The target is a cyclase family protein from Rhodococcus.

Target sequence: MSAAGLGVSAAGLGVSAAGLGAATAAAAPARAGGDTAAARADAVIDLTHTLTPQFPVWPGNERFAMRPVATFDTGRFAVNAMSLWEHTGTHLDAPAHIVRGGATVEALPVRDFVAPLAVVDIAGKAAQDDDAVVTVDDVATWERQHGPIPPAAFVAMHSGWEARLADPGRFVNADALRIPHAPGFDREAVRMLVHERNVVGLGVDTLSLDRSGEVGAHVELLGAGRYGIEAMANLAAVPPRGATVVVGAPKHAGGTGGPCRVLALV

Starting minibinder sequence: SKELKKRTILKLAKYQGKTEEEQEKALEIFEEAYEKHSDRMDIQEDFSEKLKENGFSDDFIIAIIMYVFGK

Modelled complex:
């Protein structure tokens, strides 16, 4: 018995990305309405890390914790209580994170949680420099190769940092003063993406939108009322262009962020 | 620790081009807030307010809180 009894229909409707996209060019929007089932057959990539108590946190933050409050041995069902900071695991940063009076997570426009996904790959650069950034020139190069970033897109940095989770200390990569050294977005690149490409959000596969010691990516993005996603997974499997991101943001009132289930529809 | 936090404050201030006088002021404000309060949130509030009162930019205050206390 289940929601399936609700007729999901997936059947009908589990359709991905909502036919959005006028899928394809003129002749090709044959994929639009008529290809709903075919669009559902396209890959869905989970861009979310499994959250465990051992998942690395920003230095100074509390770790995720979970404890049973009902078990099959003590009752007829299982329930856990969870404790975490909003900015834990694969998570969203809302403007309220750093902007007094900025939009809270539940107030962000729902349409911005389903967006064209562009993946800017700087893994080669990041392999040579822990403090590498996505620059304006990196975006320009990406656009020469793949076409202009669409308006209302979500742009993710793939730095290759995910591989460091095999040794979590290398993922945080904090120096002796507890400053993490990891890739992020250059402030000017964020300015350009926000103001010249009208992106709805940015994402990174690291713990911070900013590289070590900086806050300019946070300030520019969140100050413009857009959102960020940090600690994204599996970006290497996403094509540079053509996917749709879906952000399953929590909707707790007054939230400055929250753990998300983030998907790419390819 | 308090001493590690002070070194981190100093590094961030130097990174942002703060003068030696500004560096010393930031550390003085931190020391005062840290000694006055036991609760993390009270320390952060007092420190942030006094930094702003002494002319430090929002970018600097945000960086200090993120890299010294958490984000």
């Amino acid at each position: 018995m289940s929601a399936a009894g609700l007729g999901v229909s997936a059947a009908g409707l589990g359709v991905s990305a909502a036919g959005l996209g006028a899928a394809t060019a003129a002749a090709a929007p044959a994929r639009a309405g008529g290809d709903t089932a075919a669009a559902r057959a396209d890959a869905v990539i989970d861009l979310t890390h499994t959250l465990t108590p051992q998942f690395p946190v920003w230095p100074g933050n509390e770790r995720f914790a979970m404890r049973p409050v009902a078990t099959f041995d003590t009752g007829r069902f299982a329930v856990n209580a969870m404790s975490l900071w909003e900015h834990t695991g694969t998570h969203l940063d809302a403007p309220a994170h750093i902007v007094r009076g900025g939009a809270t997570v539940e107030a962000l426009p729902v349409r911005d949680f389903v967006a064209p996904l562009a993946v800017v790959d700087i893994a080669g650069k990041a392999a040579q420099d822990d403090d590498a950034v996505v620059t304006v020139d990196d975006v320009a190069t990406w656009e020469r190769q793949h076409g202009p970033i669409p308006p209302a897109a979500f742009v993710a940095m793939h730095s290759g940092w995910e591989a460091r989770l095999a040794d979590p200390g290398r993922f945080v990569n904090a120096d002796a003063l507890r400053i993490p050294h990891a890739p992020g977005f250059d402030r000017e690149a964020v300015r350009m993406l926000v103001h010249e490409r009208n992106v709805v959000g940015l994402g990174v596969d690291t713990l911070s939108l900013d590289r070590s010691g900086e806050v300019g990516a946070h300030v520019e993005l969140l100050g413009a009322g857009r959102y960020g996603i940090e600690a994204m997974a599996n970006l290497a499997a996403v094509p540079p262009r053509g996917a749709t991101v879906v952000v399953g943001a929590p909707k707790h009132a007054g939230g400055t962020g929250g753990p998300c289930r983030v998907l790419a529809l390819v | 620790s308090k001493e590690l936090k002070k070194r981190t404050i100093l590094k961030l201030a130097k990174y942002q081009g703060k003068t030696e006088e500004e560096q010393e002021k930031a550390l003085e404000i931190f020391e005062e807030a840290y000694e006055k309060h036991s609760d993390r949130m009270d320390i952060q509030e007092d420190f942030s307010e006094k930094l702003k009162e002494n002319g430090f930019s929002d970018d600097f205050i945000i960086a200090i809180i993120m890299y010294v206390f958490g984000k």

All structures and effects on binding described here come from computer modelling, not measurement.

What happens when the binder's fourth helix takes two changes, aspartate 59 to asparagine and tyrosine 67 to alanine?

The variant ranks far worse than the start. Neutral Asn59 gives up a salt bridge with the target's Arg187. Alanine cannot replace the Tyr67 ring, which lies against the target's Trp58, Ile179, Pro180 and Gly213 while the tyrosine hydrogen-bonds to the backbone of Gly213 and Glu214. Either loss could be responsible.

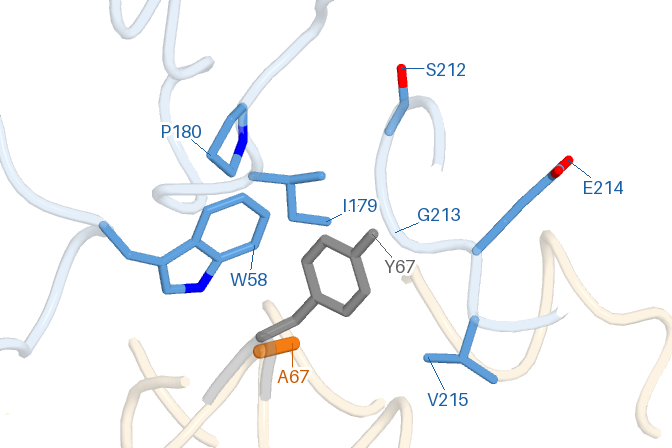
Tyrosine 67 to alanine near the target's Trp58, Ile179 and Pro180, with the old side chain gray, the new one orange and target residues blue. The close-ups each come from a single predicted structure, whose polar contacts are dashed; some don't hold up in repeat predictions, and the text doesn't count them.

How does the binder fare with leucine 4 to tyrosine, lysine 11 to alanine, arginine 40 to lysine and tyrosine 67 to arginine?

Together these are predicted to impair binding severely. In the first helix, Tyr4 loses touch with the target's Leu177, and Ala11 forfeits a salt bridge to its Asp175. In the third, Lys40 drops arginine's contacts with the target's Gly60 and Trp85. Arg67 still reaches Ile179 and Pro180 but leaves Trp58 and Gly213, perhaps because a flexible chain substitutes poorly for a ring.

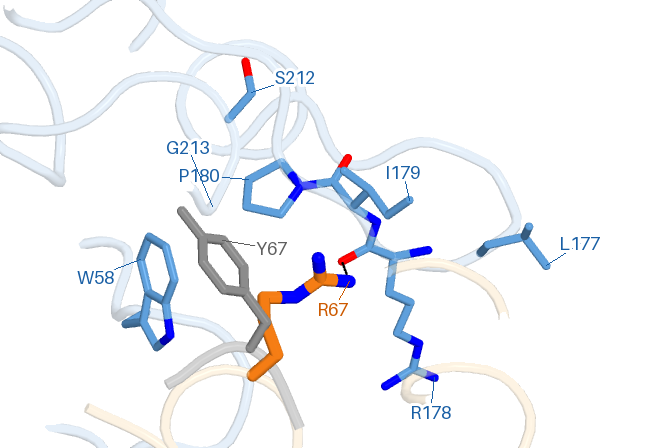
Tyrosine 67 to arginine, with the target's Trp58, Arg178, Ile179 and Pro180.

What about arginine 7 to tryptophan, tyrosine 15 to lysine, alanine 63 to methionine and lysine 71 to glutamine?

This set is predicted to be harmless but no better, so the start is kept. Trp7 and Met63 retain their target partners, Leu177 and Val215, while Lys15 trades Glu214 for the backbone of Ser212. At the binder's tail, Gln71 stays with the target's Trp58 and Asn61 but loses Leu207, Ser208 and a salt bridge to Glu230. That bridge seems dispensable here, unless the other changes compensate.

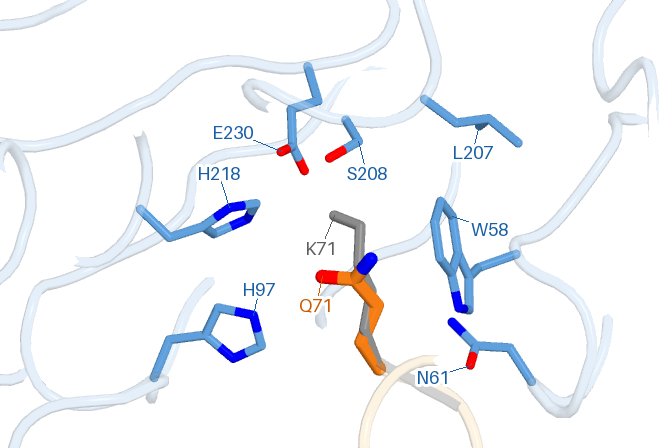
Lysine 71 to glutamine, with the target's Trp58, Asn61 and Glu230.

What follows from arginine 40 to phenylalanine with tyrosine 67 to glycine?

The pair is expected to hurt badly. Neither new residue holds a steady contact with the target. Glycine removes the ring beside the target's Trp58 and may also loosen the binder's helix.

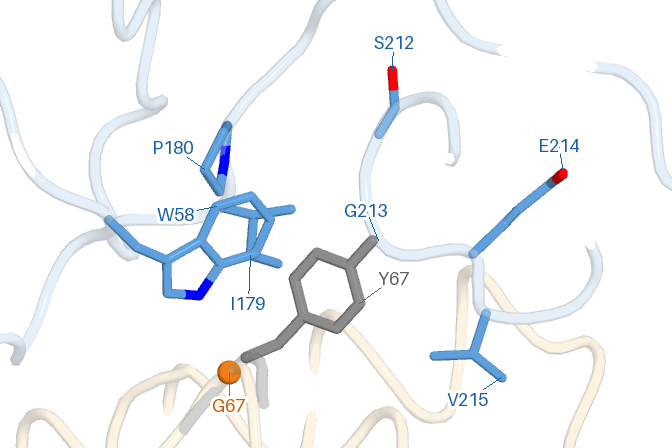
Tyrosine 67 to glycine, with the target's Trp58, Ile179 and Pro180.

How do lysine 11 to leucine and leucine 12 to tyrosine affect the first helix?

The variant ranks worse. Leu11 loses the target's Asp175 and Ile179, and Tyr12 exchanges Ile179 for a hydrogen bond to the Gly213 backbone. The binder's Thr8 also leaves Ile179, so new hydrogen bonds apparently fail to repay the lost nonpolar contact.

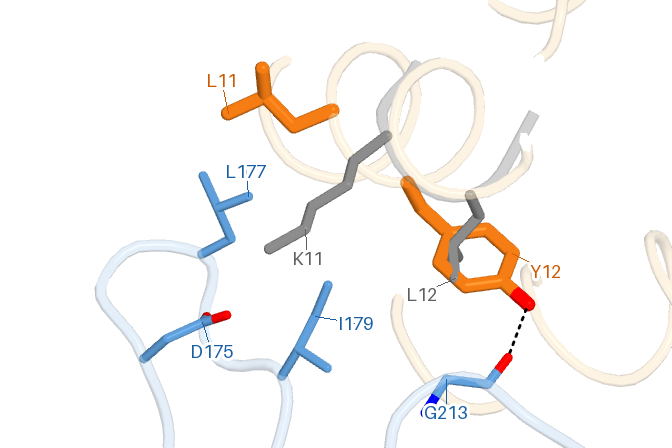
Lysine 11 to leucine and leucine 12 to tyrosine, with the target's Asp175, Leu177, Ile179 and Gly213.

And leucine 12 to lysine together with lysine 71 to leucine?

These are predicted to be very harmful. The binder cannot be placed reliably, so its new contacts are unknown. Plausibly, a charge is unwelcome beside the target's Ile179, or leucine suits the polar surroundings of its Glu230 poorly.

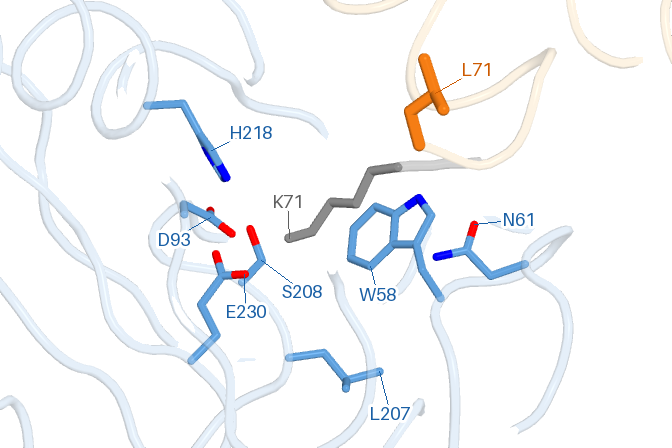
Lysine 71 to leucine, with the target's Trp58, Ser208 and Glu230.

What comes of aspartate 59 to glutamate and methionine 66 to phenylalanine, both in the fourth helix?

They are predicted to improve binding, and this becomes the best design so far. The longer Glu59 keeps the salt bridge to the target's Arg187 and also reaches Val215. Where methionine lay against the target's His218, Phe66 adds His97, Ile98 and Val215, retaining the backbone hydrogen bond to Trp58. The ring probably fills this hollow better, though the two changes share the credit.

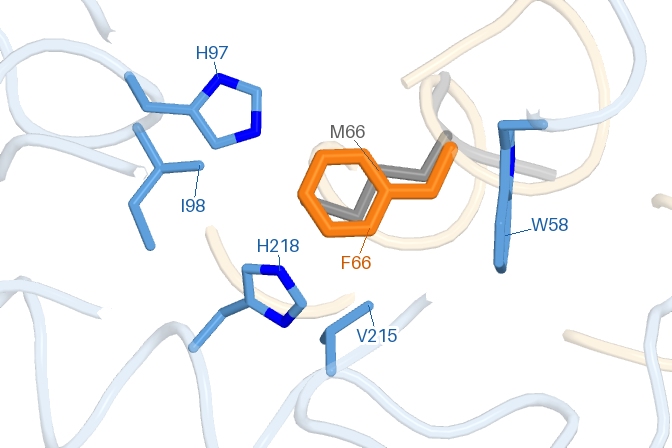
Methionine 66 to phenylalanine, with the target's His97, Ile98, Val215 and His218.

On that design, what is the effect of threonine 8 to isoleucine, tyrosine 15 to glutamine, alanine 63 to leucine and isoleucine 65 to methionine?

The variant ranks better, and all four changes are carried forward. Leu63 extends from the target's Val215 to Gly213 and Glu214, and Ile8 offers Ile179 a nonpolar partner at the cost of a hydrogen bond to Leu177. Gln15 and Met65 have no steady target contact, but the binder's Gln16 now bonds to the Gly213 backbone. Broader nonpolar contact may explain the gain.

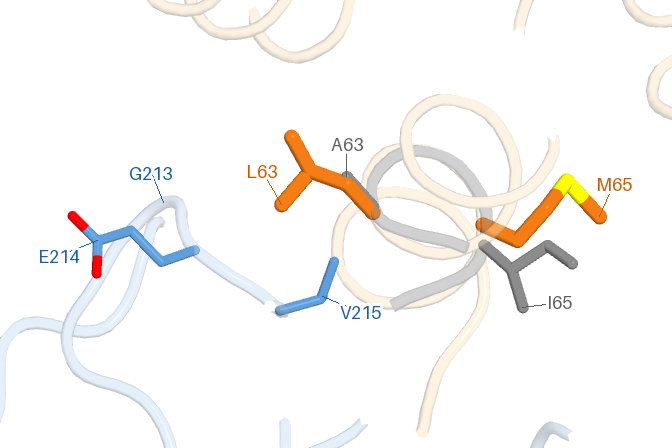
Alanine 63 to leucine and isoleucine 65 to methionine, with the target's Gly213, Glu214 and Val215.

Where do lysine 11 to phenylalanine, leucine 12 to proline, glutamate 59 to lysine and tyrosine 67 to methionine lead?

The result ranks far below the best design so far. Lys59 sets a positive charge beside the target's positive Arg187, and Met67 keeps only Ile179 of tyrosine's partners. Phe11 shifts from the target's Leu177 toward Gly213, while Pro12 makes no steady contact and may distort the first helix.

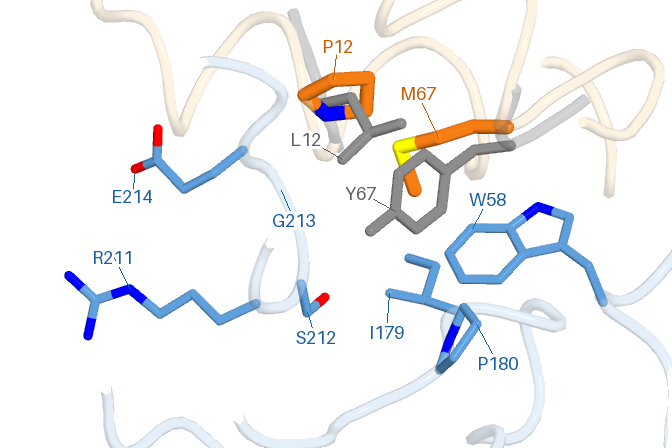
Tyrosine 67 to methionine and leucine 12 to proline, with the target's Trp58, Ile179 and Gly213.

What if the changes are isoleucine 62 to tyrosine, in the fourth helix, and glycine 70 to serine, in the tail?

They are expected to hurt. Tyr62 replaces nonpolar contact with the target's Ile98 by a hydrogen bond to its backbone. Ser70 rests against the target's Trp85, which the binder's Arg40 no longer reaches. Either spot may favor the smaller original residue.

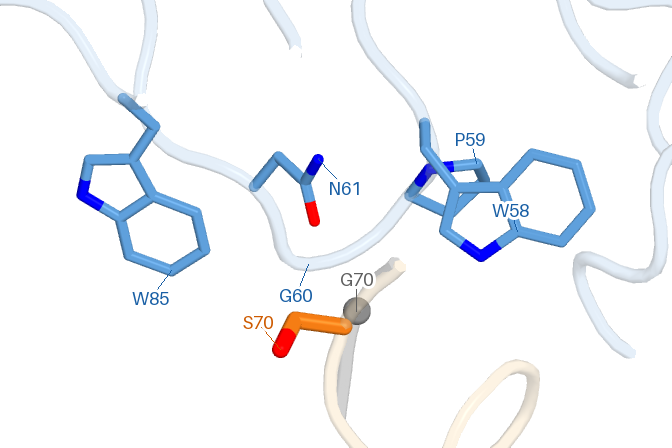
Glycine 70 to serine, with the target's Trp58, Gly60 and Trp85.

How does glutamate 59 to valine with isoleucine 62 to phenylalanine turn out?

Binding is predicted to suffer greatly. Val59 cannot form the salt bridge to the target's Arg187 and only grazes Val215 and Val219. Phe62 still meets Ile98, so the missing acid is the likelier cause, though the ring's bulk may contribute.

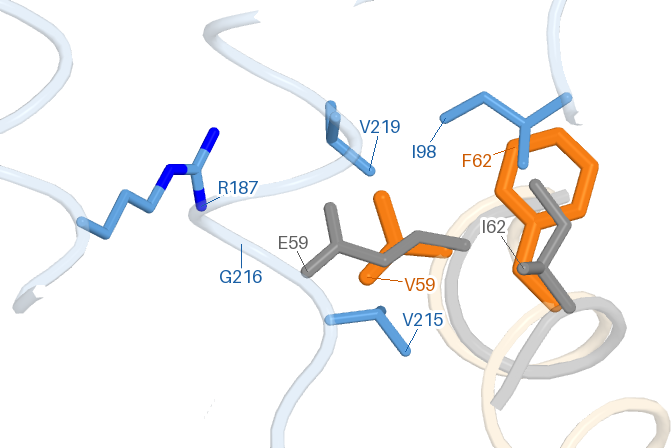
Glutamate 59 to valine and isoleucine 62 to phenylalanine, with the target's Ile98, Arg187 and Val215.

What do arginine 7 to alanine and arginine 40 to leucine do?

The variant ranks about level with the best design so far, which stays. Ala7 just brushes the target's Leu177, and Leu40 lets go of its Gly60 and Trp85. Both arginines therefore seem to contribute little.

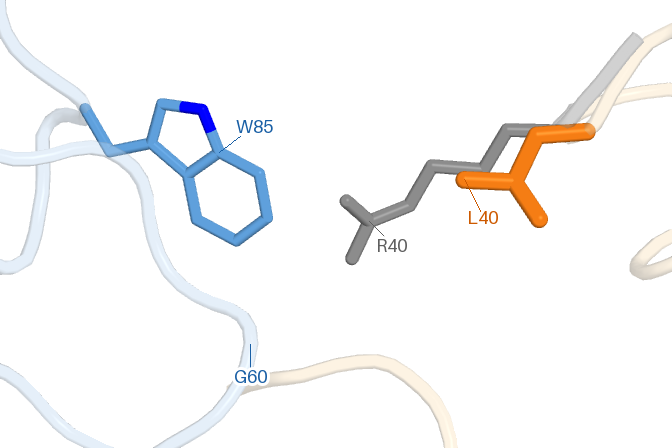
Arginine 40 to leucine, with the target's Gly60 and Trp85.

What happens when isoleucine 62 to tyrosine is paired with lysine 71 to valine?

This pairing is predicted to be very harmful. Tyr62 again bonds to the backbone of the target's Ile98, and Val71 loses its Leu207, Ser208 and Glu230. Glutamine shed those same contacts without apparent cost, so position 71 may need a long polar side chain more than a charge.

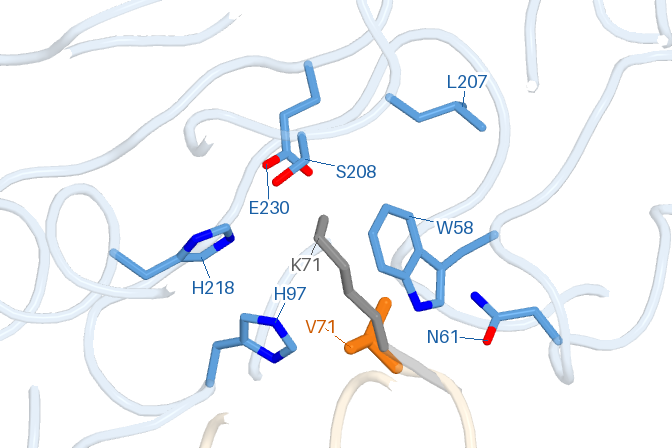
Lysine 71 to valine, with the target's Leu207, Ser208 and Glu230.

How about arginine 40 to tyrosine and tyrosine 67 to phenylalanine?

The design ranks worse. Tyr40 has no steady target contact, but neither did the tolerated leucine. Phe67 preserves the ring's contacts yet lacks the hydroxyl and the hydrogen bond to the target's Gly213. This suggests that the hydroxyl matters, although the binder's Ile8 and Gln16 also lose contacts.

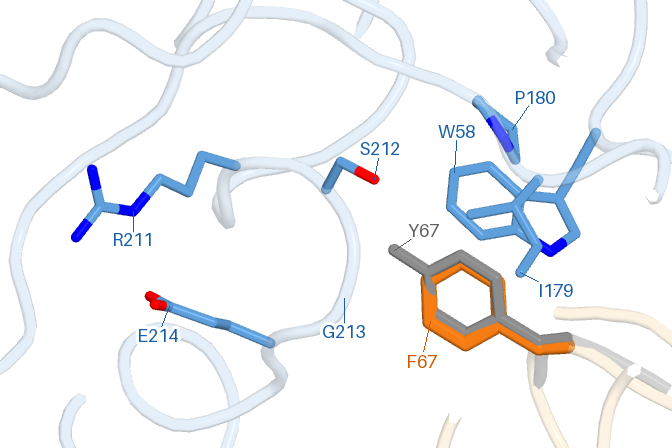
Tyrosine 67 to phenylalanine, with the target's Trp58, Ile179, Pro180 and Gly213.

What is the outcome of leucine 63 to glutamate with phenylalanine 66 to leucine?

These are expected to hurt a great deal. Leu66 keeps its backbone bond to the target's Trp58 but withdraws from His97, Ile98, Val215 and His218. Glu63 retains only Val215 and brings a negative charge near the target's Glu214. Both changes thin the fourth helix's nonpolar contact, a likely reason for the drop.

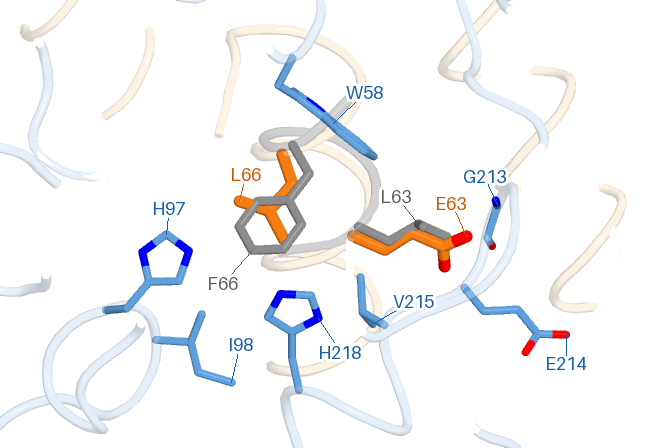
Phenylalanine 66 to leucine and leucine 63 to glutamate, with the target's His97, Ile98, Val215 and His218.

The best design overall ranks far better than the start. It carries threonine 8 to isoleucine, tyrosine 15 to glutamine, aspartate 59 to glutamate, alanine 63 to leucine, isoleucine 65 to methionine and methionine 66 to phenylalanine.

Final sequence: SKELKKRIILKLAKQQGKTEEEQEKALEIFEEAYEKHSDRMDIQEDFSEKLKENGFSDEFIILIMFYVFGK

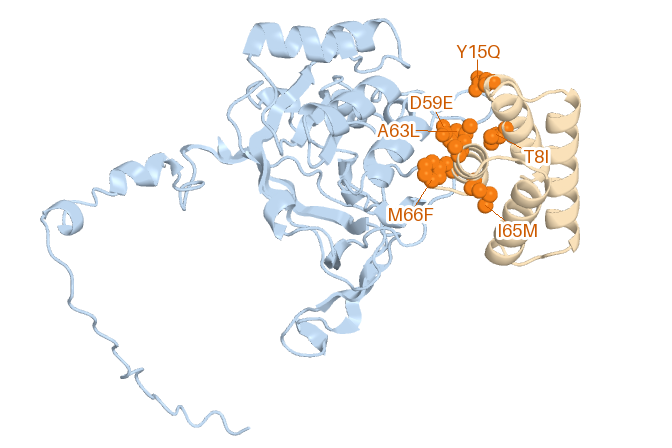
The final complex, with the target pale blue, the binder pale orange and side chains that differ from the start as orange spheres.

So what does this target want from a binder?

With the caution that changes always came in groups, the predictions favor an interface carried by the fourth helix. They favor tyrosine at binder position 67, against the target's Trp58, Ile179 and Pro180 and bonded to Gly213; phenylalanine at 66, among His97, Ile98, Val215 and His218; and an acid at 59, facing Arg187. Nonaromatic, nonpolar residues suit 62 and 63, beside the target's Ile98 and Val215, and a long polar residue suits 71. The first helix adds nonpolar contact with the target's Leu177 and Ile179, while binder positions 7 and 40 look more forgiving. The predictions argue against replacing Tyr67, removing or reversing the charge at 59, putting a ring at 62, shrinking Phe66, placing an acid at 63 or making 71 nonpolar.